Reshaping a minibinder against a HigA family antidote protein

The target is a bacterial addiction module antidote protein of the HigA family: MDNLKFTPVHPGEILLEDFLEPMGISQEQLAQDIAVSARRIGEVIRGKRPIAADLSLRLSRYFGLSERFWLNLQARYDLEVEKDRLAERLESEVKVRSIGQMAPMPA

The starting design is a 64-residue minibinder: SERIRRREAEFRRRRKAVMQEAFRKAEEKGVKGPSPEHLEAMINLYFEQSDETIAELEKLIERI

Computed backbone of the complex, before any changes:
Amino acid sequence: MDNLKFTPVHPGEILLEDFLEPMGISQEQLAQDIAVSARRIGEVIRGKRPIAADLSLRLSRYFGLSERFWLNLQARYDLEVEKDRLAERLESEVKVRSIGQMAPMPA
Amino acid sequence: SERIRRREAEFRRRRKAVMQEAFRKAEEKGVKGPSPEHLEAMINLYFEQSDETIAELEKLIERI
């Protein structure tokens, strides 16, 4: 089965292409509206800076989304990047401990 | 390779179109943005990048 694996998309690309561009909002206007520096917004959009919790709260409020929306995107991106970096080493270097080996919780 | 890059460009274009439609439909219904259901589908769309994920989001948009 031919499953193509593309490079993970940074949350900044989602912010630019799926929110700012279709809504006609410039990076400078966004920065002013959510009270962060334009440099920070630009770095996020270029994939040079993650969306941290404080920015996630500001963006989510601005766009009327759940407060976790941008953090969820960032967490998923971080996992996909790290899985690509680790490749097969995660499985070869890290043992699995079955949760089913734990004693059942008392009733 | 050029084949992989062409496939990536195609998926990016389709994603943008689907996302624009999701926001357009939400605005038509007087809501400010994607529902929790759309939020989850959008996350899956981005990291799965498959025809099935895009089709699922398109179906959800029809239900807005």

The site combines a target loop around Phe6, an acidic helical stretch (target Glu13, Glu17 and Asp18) and a largely hydrophobic surface (target Ile14, Phe19, Leu65, Phe69 and Leu73). All structures and binding outcomes here are computed, not measured. Each candidate is built on the template, the best design so far, and compared with it. Residues belong to the binder unless marked as the target's.

If the binder takes on glutamine in place of Phe11, histidine in place of Phe23 and arginine in place of Phe47, binding will likely be impaired. The original rings rest against target Phe6, Phe19 and the Arg76/Tyr77 pair, respectively. Polar replacements may sacrifice that packing, though no reliable structure emerges to confirm it.

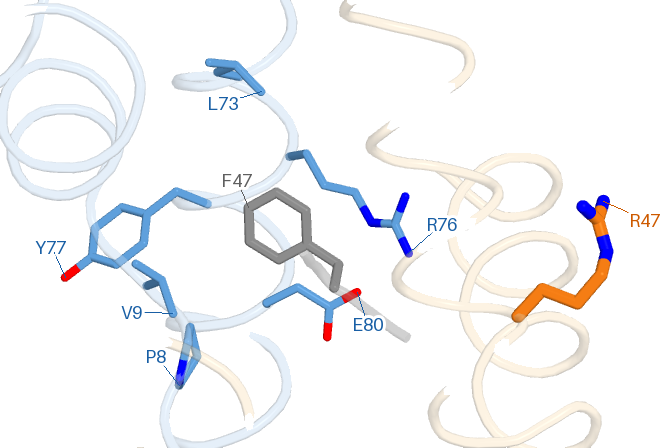
Arginine in place of Phe47, overlaid near target Arg76 and Tyr77, with the old side chain gray, the new orange and target residues blue. Dashes in these pictures mark polar contacts in a single prediction; only those that persist from model to model count as bonds in the text.

The next candidate has threonine in place of Ile4, isoleucine in place of Lys16 and glutamine in place of Leu39, and is a tighter predicted binder. On the second helix, Gln39 keeps leucine's contact with target Phe69, reaches target Leu65 and hydrogen bonds to target Ser66. On the first, Ile16 trades a salt bridge to target Glu21 for wider packing, while Thr4 remains peripheral. The new hydrogen bonds plausibly help, and all three mutations enter the template.

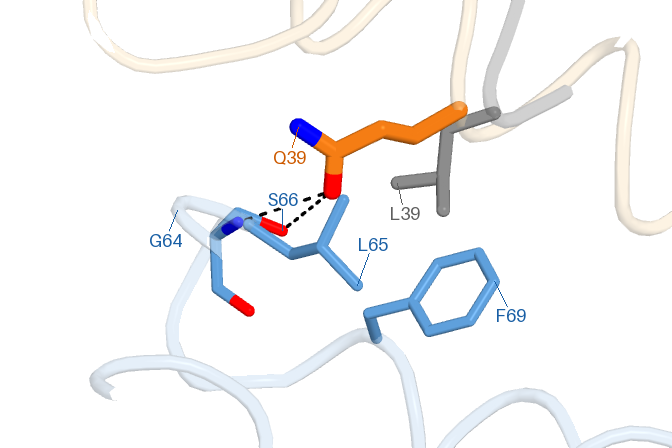
Glutamine in place of Leu39, beside target Leu65, Ser66 and Phe69.

For phenylalanine in place of Gln39 and glutamine in place of Tyr46, the prediction is a large loss of affinity. Phenylalanine cannot supply the hydrogen bonds to target Ser66, and glutamine probably covers target Ile14 and Leu73 less well than tyrosine.

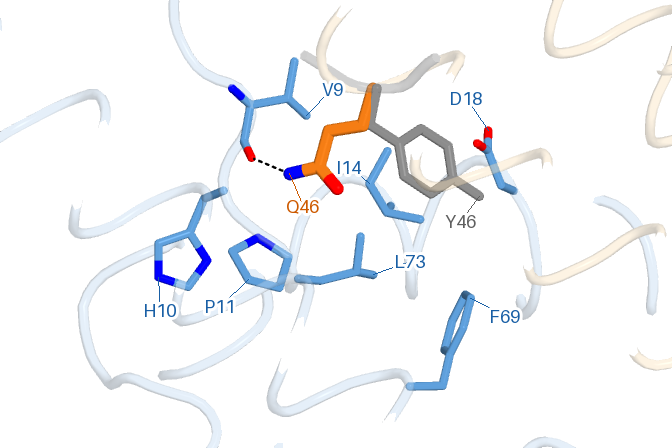
Glutamine in place of Tyr46, near target Ile14, Asp18 and Leu73.

Together, leucine in place of Arg15, arginine in place of Lys32 and lysine in place of Glu48 are predicted to be unfavorable. Lys32 touches target Gly64 and Glu48 has no stable partner, so the likelier cost is losing Arg15's salt bridges to target Glu17 and Asp18.

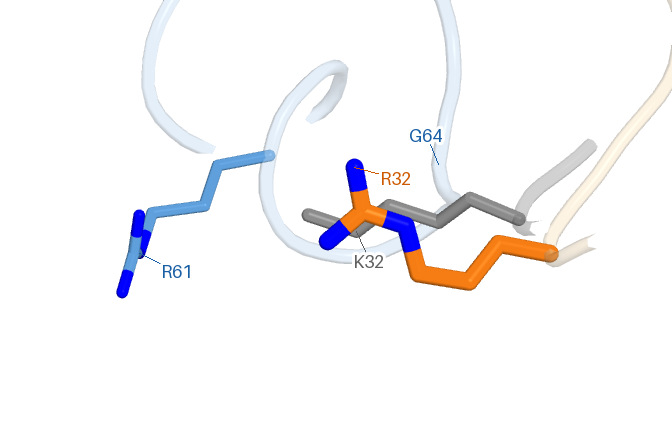
Arginine in place of Lys32, near target Arg61 and Gly64.

Computationally, a candidate carrying methionine in place of Arg7, valine in place of Ile16 and arginine in place of Tyr46 binds comparably to the template. Arg46 pairs with target Glu13, Glu17 and Asp18 but gives up target Leu73. Val16 packs less widely, and position 7 shifts from target Leu4 to target Met1. Gains and losses may cancel, and the template stays.

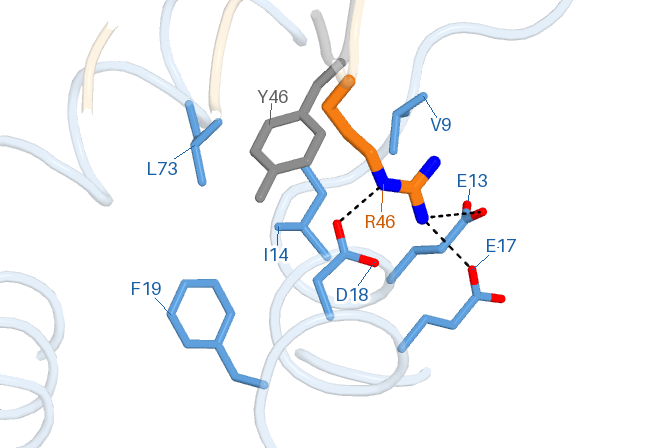
Arginine in place of Tyr46, near target Glu13, Glu17 and Asp18.

The variant with isoleucine in place of Thr4, arginine in place of Gly33 and methionine in place of Gln39 is modelled as affinity-lowering. Thr4 and Gly33 only graze the target, so suspicion falls on methionine, which cannot reproduce glutamine's hydrogen bonds to target Ser66.

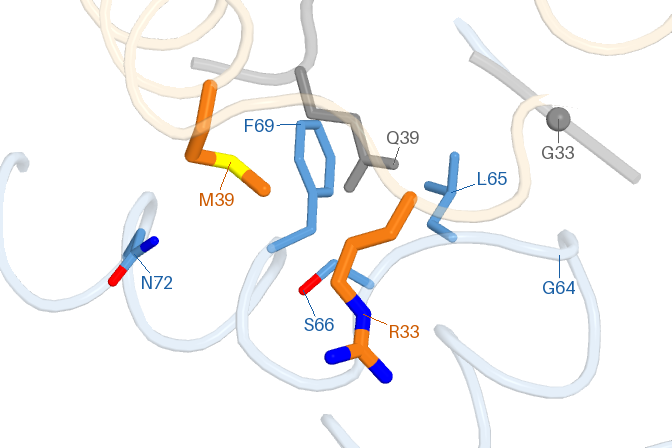
Methionine in place of Gln39 and arginine in place of Gly33, near target Gly64 and Ser66.

With arginine in place of Ile16 and tryptophan in place of Glu48, engagement is expected to be enhanced. Arg16 restores a salt bridge to target Glu21 and hydrogen bonds to the backbone of target Glu17. Trp48 finds no consistent contact, making arginine the likelier contributor. Both are carried forward.

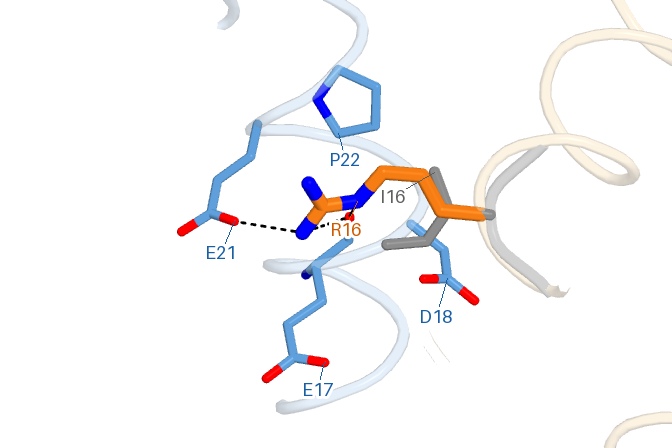
Arginine in place of Ile16, beside target Glu17 and Glu21.

Asparagine in place of Arg15, tyrosine in place of Gln20 and isoleucine in place of Gln49 give a much looser predicted binder. Asparagine is short and neutral, a poor substitute beside target Glu17 and Asp18. Gln20's hydrogen bond to the backbone of target Asp18 may also be missed, whereas Gln49 only brushes the target.

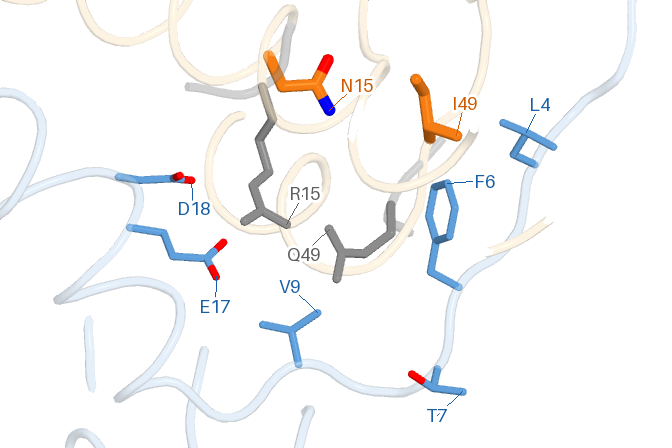
Isoleucine in place of Gln49 and asparagine in place of Arg15, overlaid near target Phe6, Glu17 and Asp18.

For histidine in place of Arg7 and asparagine in place of Phe11, predicted affinity falls sharply. The template residues lie against target Leu4 and Phe6, respectively, and a small amide probably cannot replace the contact between aromatic rings.

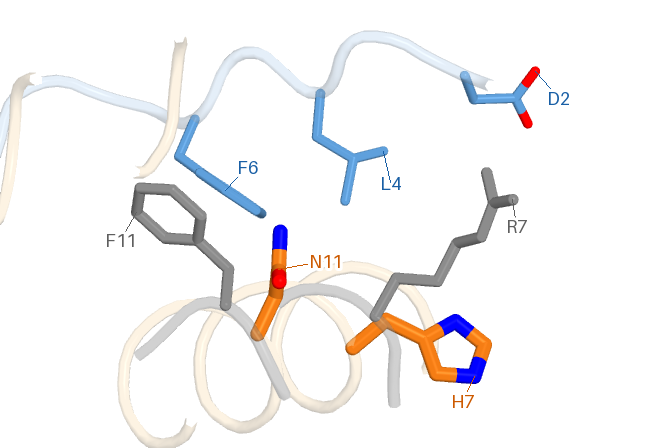
Histidine in place of Arg7 and asparagine in place of Phe11, overlaid near target Leu4 and Phe6.

Tyrosine in place of Phe11 with leucine in place of Phe47 is computed to be strongly unfavorable. Both look conservative, but one adds a hydroxyl near target Phe6 and the other removes a flat ring from target Arg76. Either could disturb a close fit.

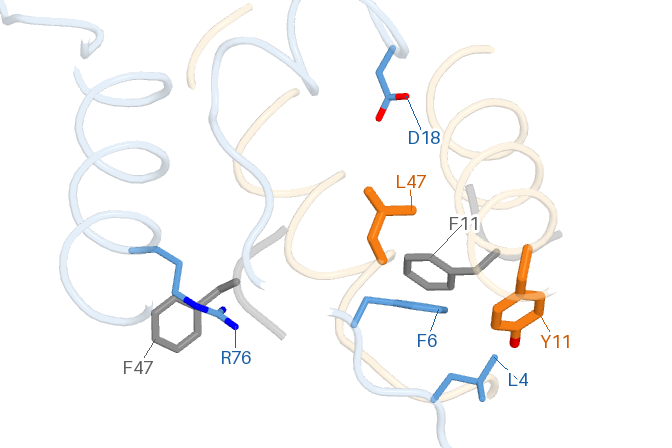
Leucine in place of Phe47 and tyrosine in place of Phe11, overlaid near target Arg76 and Phe6.

In the model, a candidate with alanine in place of Arg12, leucine in place of Gln39 and tryptophan in place of Phe47 binds far less well. It removes the side chains that bond to target Glu17 and Ser66 and adds bulk beside target Arg76. These possible costs cannot be separated.

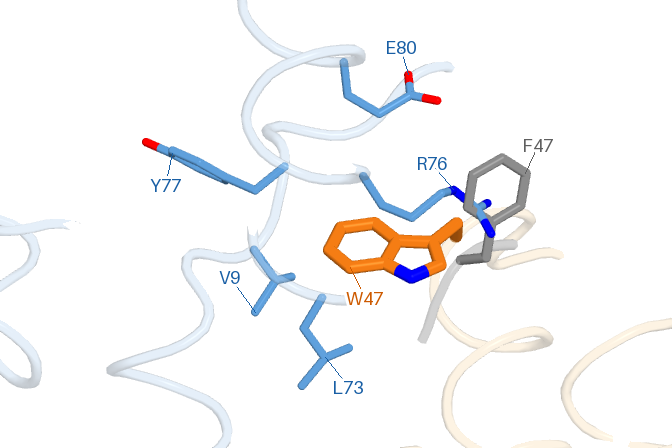
Tryptophan in place of Phe47, near target Leu73 and Arg76.

The variant with alanine in place of Arg7 and histidine in place of Phe23 is modelled as affinity-enhancing. Ala7 meets target Phe6, whereas arginine met target Leu4. His23 keeps ring packing with target Phe19 and Met23 and adds a hydrogen bond to the backbone of target Asp18. Both join the template, suggesting that the first candidate, which also had His23, suffered from its other mutations.

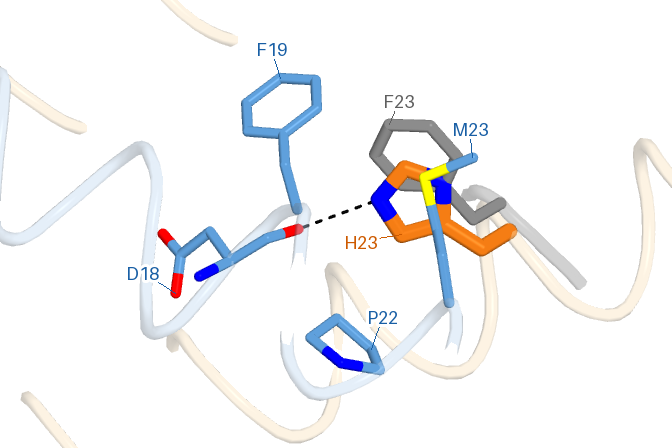
Histidine in place of Phe23, with the old binder overlaid, near target Asp18, Phe19 and Met23.

If the binder takes on isoleucine in place of Arg16, lysine in place of Gln20 and arginine in place of Gly33, binding is expected to improve. In the binder's loop, Arg33 settles against target Gly64, which glycine only skimmed. Lys20 retains the contact with target Pro22, and Phe47 packs more extensively. Yet Ile16 forfeits salt bridges, so contacts explain the gain only partly. All three are kept.

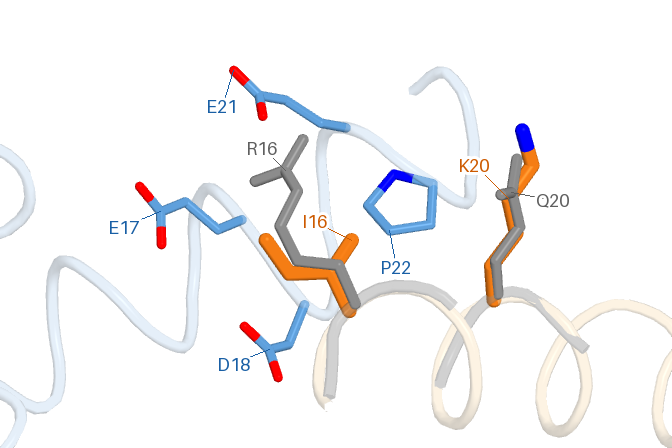
Isoleucine in place of Arg16 and lysine in place of Gln20, near target Glu17, Glu21 and Pro22.

Arginine in place of Ala7, glutamine in place of Glu8 and tyrosine in place of Phe11 yield a far looser predicted binder. Gln8 loses glutamate's hydrogen bonds to target Thr7, but Arg7 forms its own, and Tyr11 extends to target Pro8 and Val9. The contacts do not account for so large a drop.

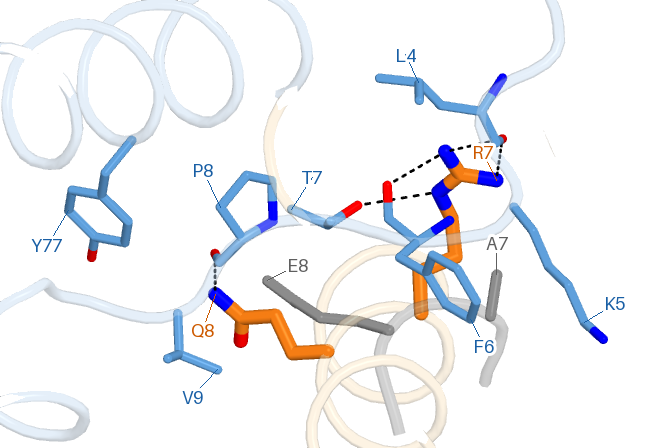
Arginine in place of Ala7 and glutamine in place of Glu8, with the old binder overlaid, near target Phe6, Thr7 and Pro8.

For phenylalanine in place of Arg15 and tyrosine in place of Phe47, the predicted outcome is a steep loss of affinity. Target Glu17 and Asp18 lose a positive partner, and the added hydroxyl may fit poorly among target Asn72, Leu73 and Arg76.

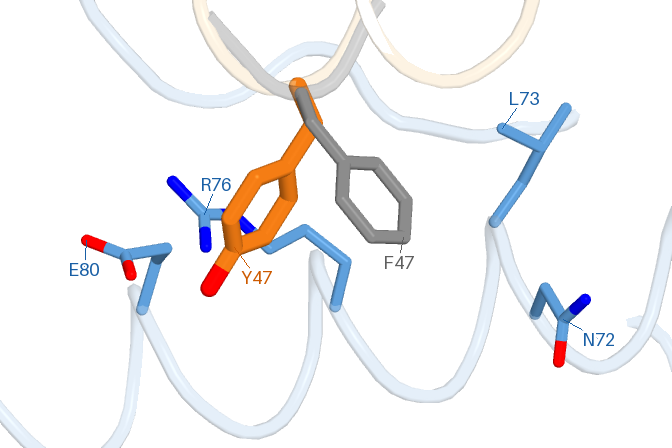
Tyrosine in place of Phe47, overlaid near target Asn72, Leu73 and Arg76.

Tryptophan in place of Arg15 with arginine in place of Gln49 is predicted to be highly unfavorable. Another neutral residue at position 15 points again to lost salt bridges. Arg49 may also disrupt glutamine's fit against target Phe6 and its hydrogen bond to the backbone of target Thr7.

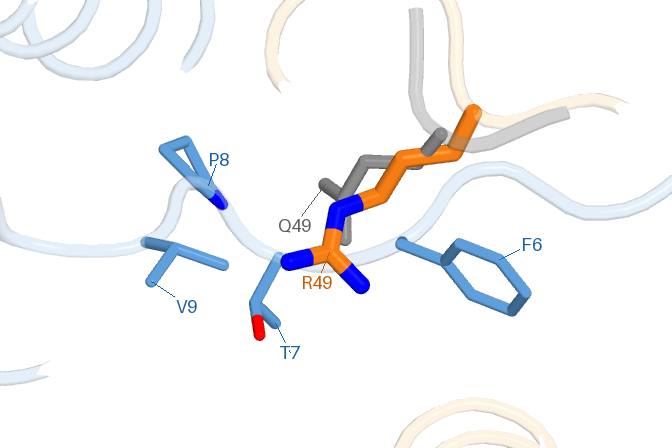
Arginine in place of Gln49, beside target Phe6 and Thr7.

Computationally, the candidate with phenylalanine in place of His23, tryptophan in place of Tyr46 and isoleucine in place of Phe47 binds much worse. His23 and Tyr46 both hydrogen bond to target Asp18. Those bonds are probably lost, along with the ring packing against target Arg76.

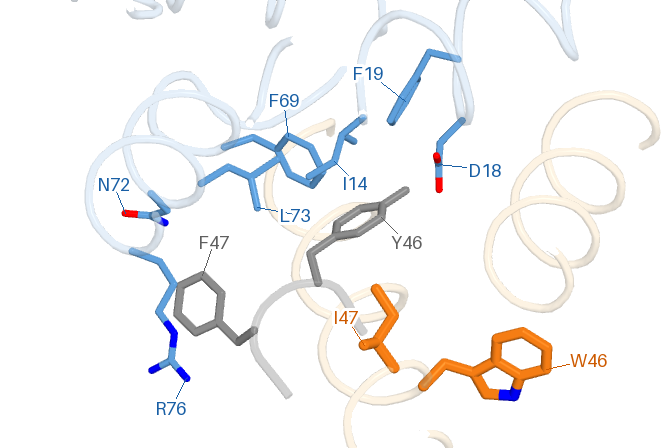
Tryptophan in place of Tyr46 and isoleucine in place of Phe47, overlaid near target Asp18, Leu73 and Arg76.

The variant with leucine in place of Arg12 and tryptophan in place of both Tyr46 and Phe47 is modelled as strongly affinity-lowering. Leucine cannot form salt bridges with target Glu13 and Glu17, and the larger rings may crowd target Leu73. As with most weakened candidates, there is no trustworthy structure to check this against.

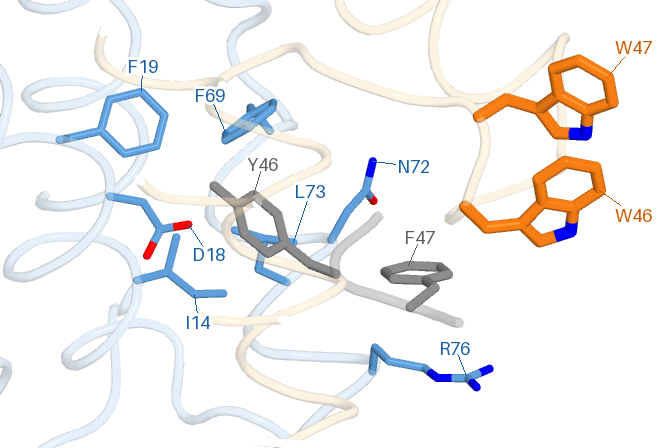
Tryptophan in place of Tyr46 and Phe47, overlaid near target Ile14, Leu73 and Arg76.

The best design, predicted to bind far better than the start, carries Thr4, Ala7, Ile16, Lys20, His23, Arg33, Gln39 and Trp48: SERTRRAEAEFRRRRIAVMKEAHRKAEEKGVKRPSPEHQEAMINLYFWQSDETIAELEKLIERI

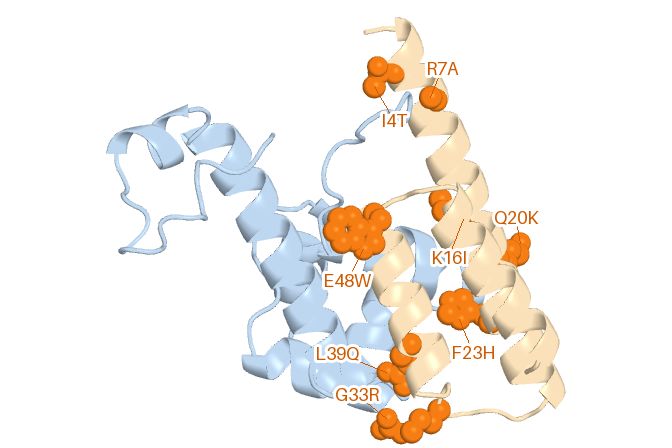
The final complex, with the target pale blue, the binder pale orange and side chains that differ from the start as orange spheres.

For this target, the predictions favor Phe11 against target Phe6, Phe47 against target Leu73 and Arg76, and arginines at positions 12 and 15 facing the acidic helix. They also favor side chains that both pack and hydrogen bond: Gln39 at target Ser66, and His23 and Tyr46 at target Asp18. Position 16 accepts isoleucine or arginine, and arginine appears tolerable at 46. Because mutations always come in groups, these preferences are inferences. The predictions argue against neutralizing Arg15, making position 39 hydrophobic, putting glutamine or tryptophan at 46, or replacing Phe11 or Phe47, even with another aromatic residue.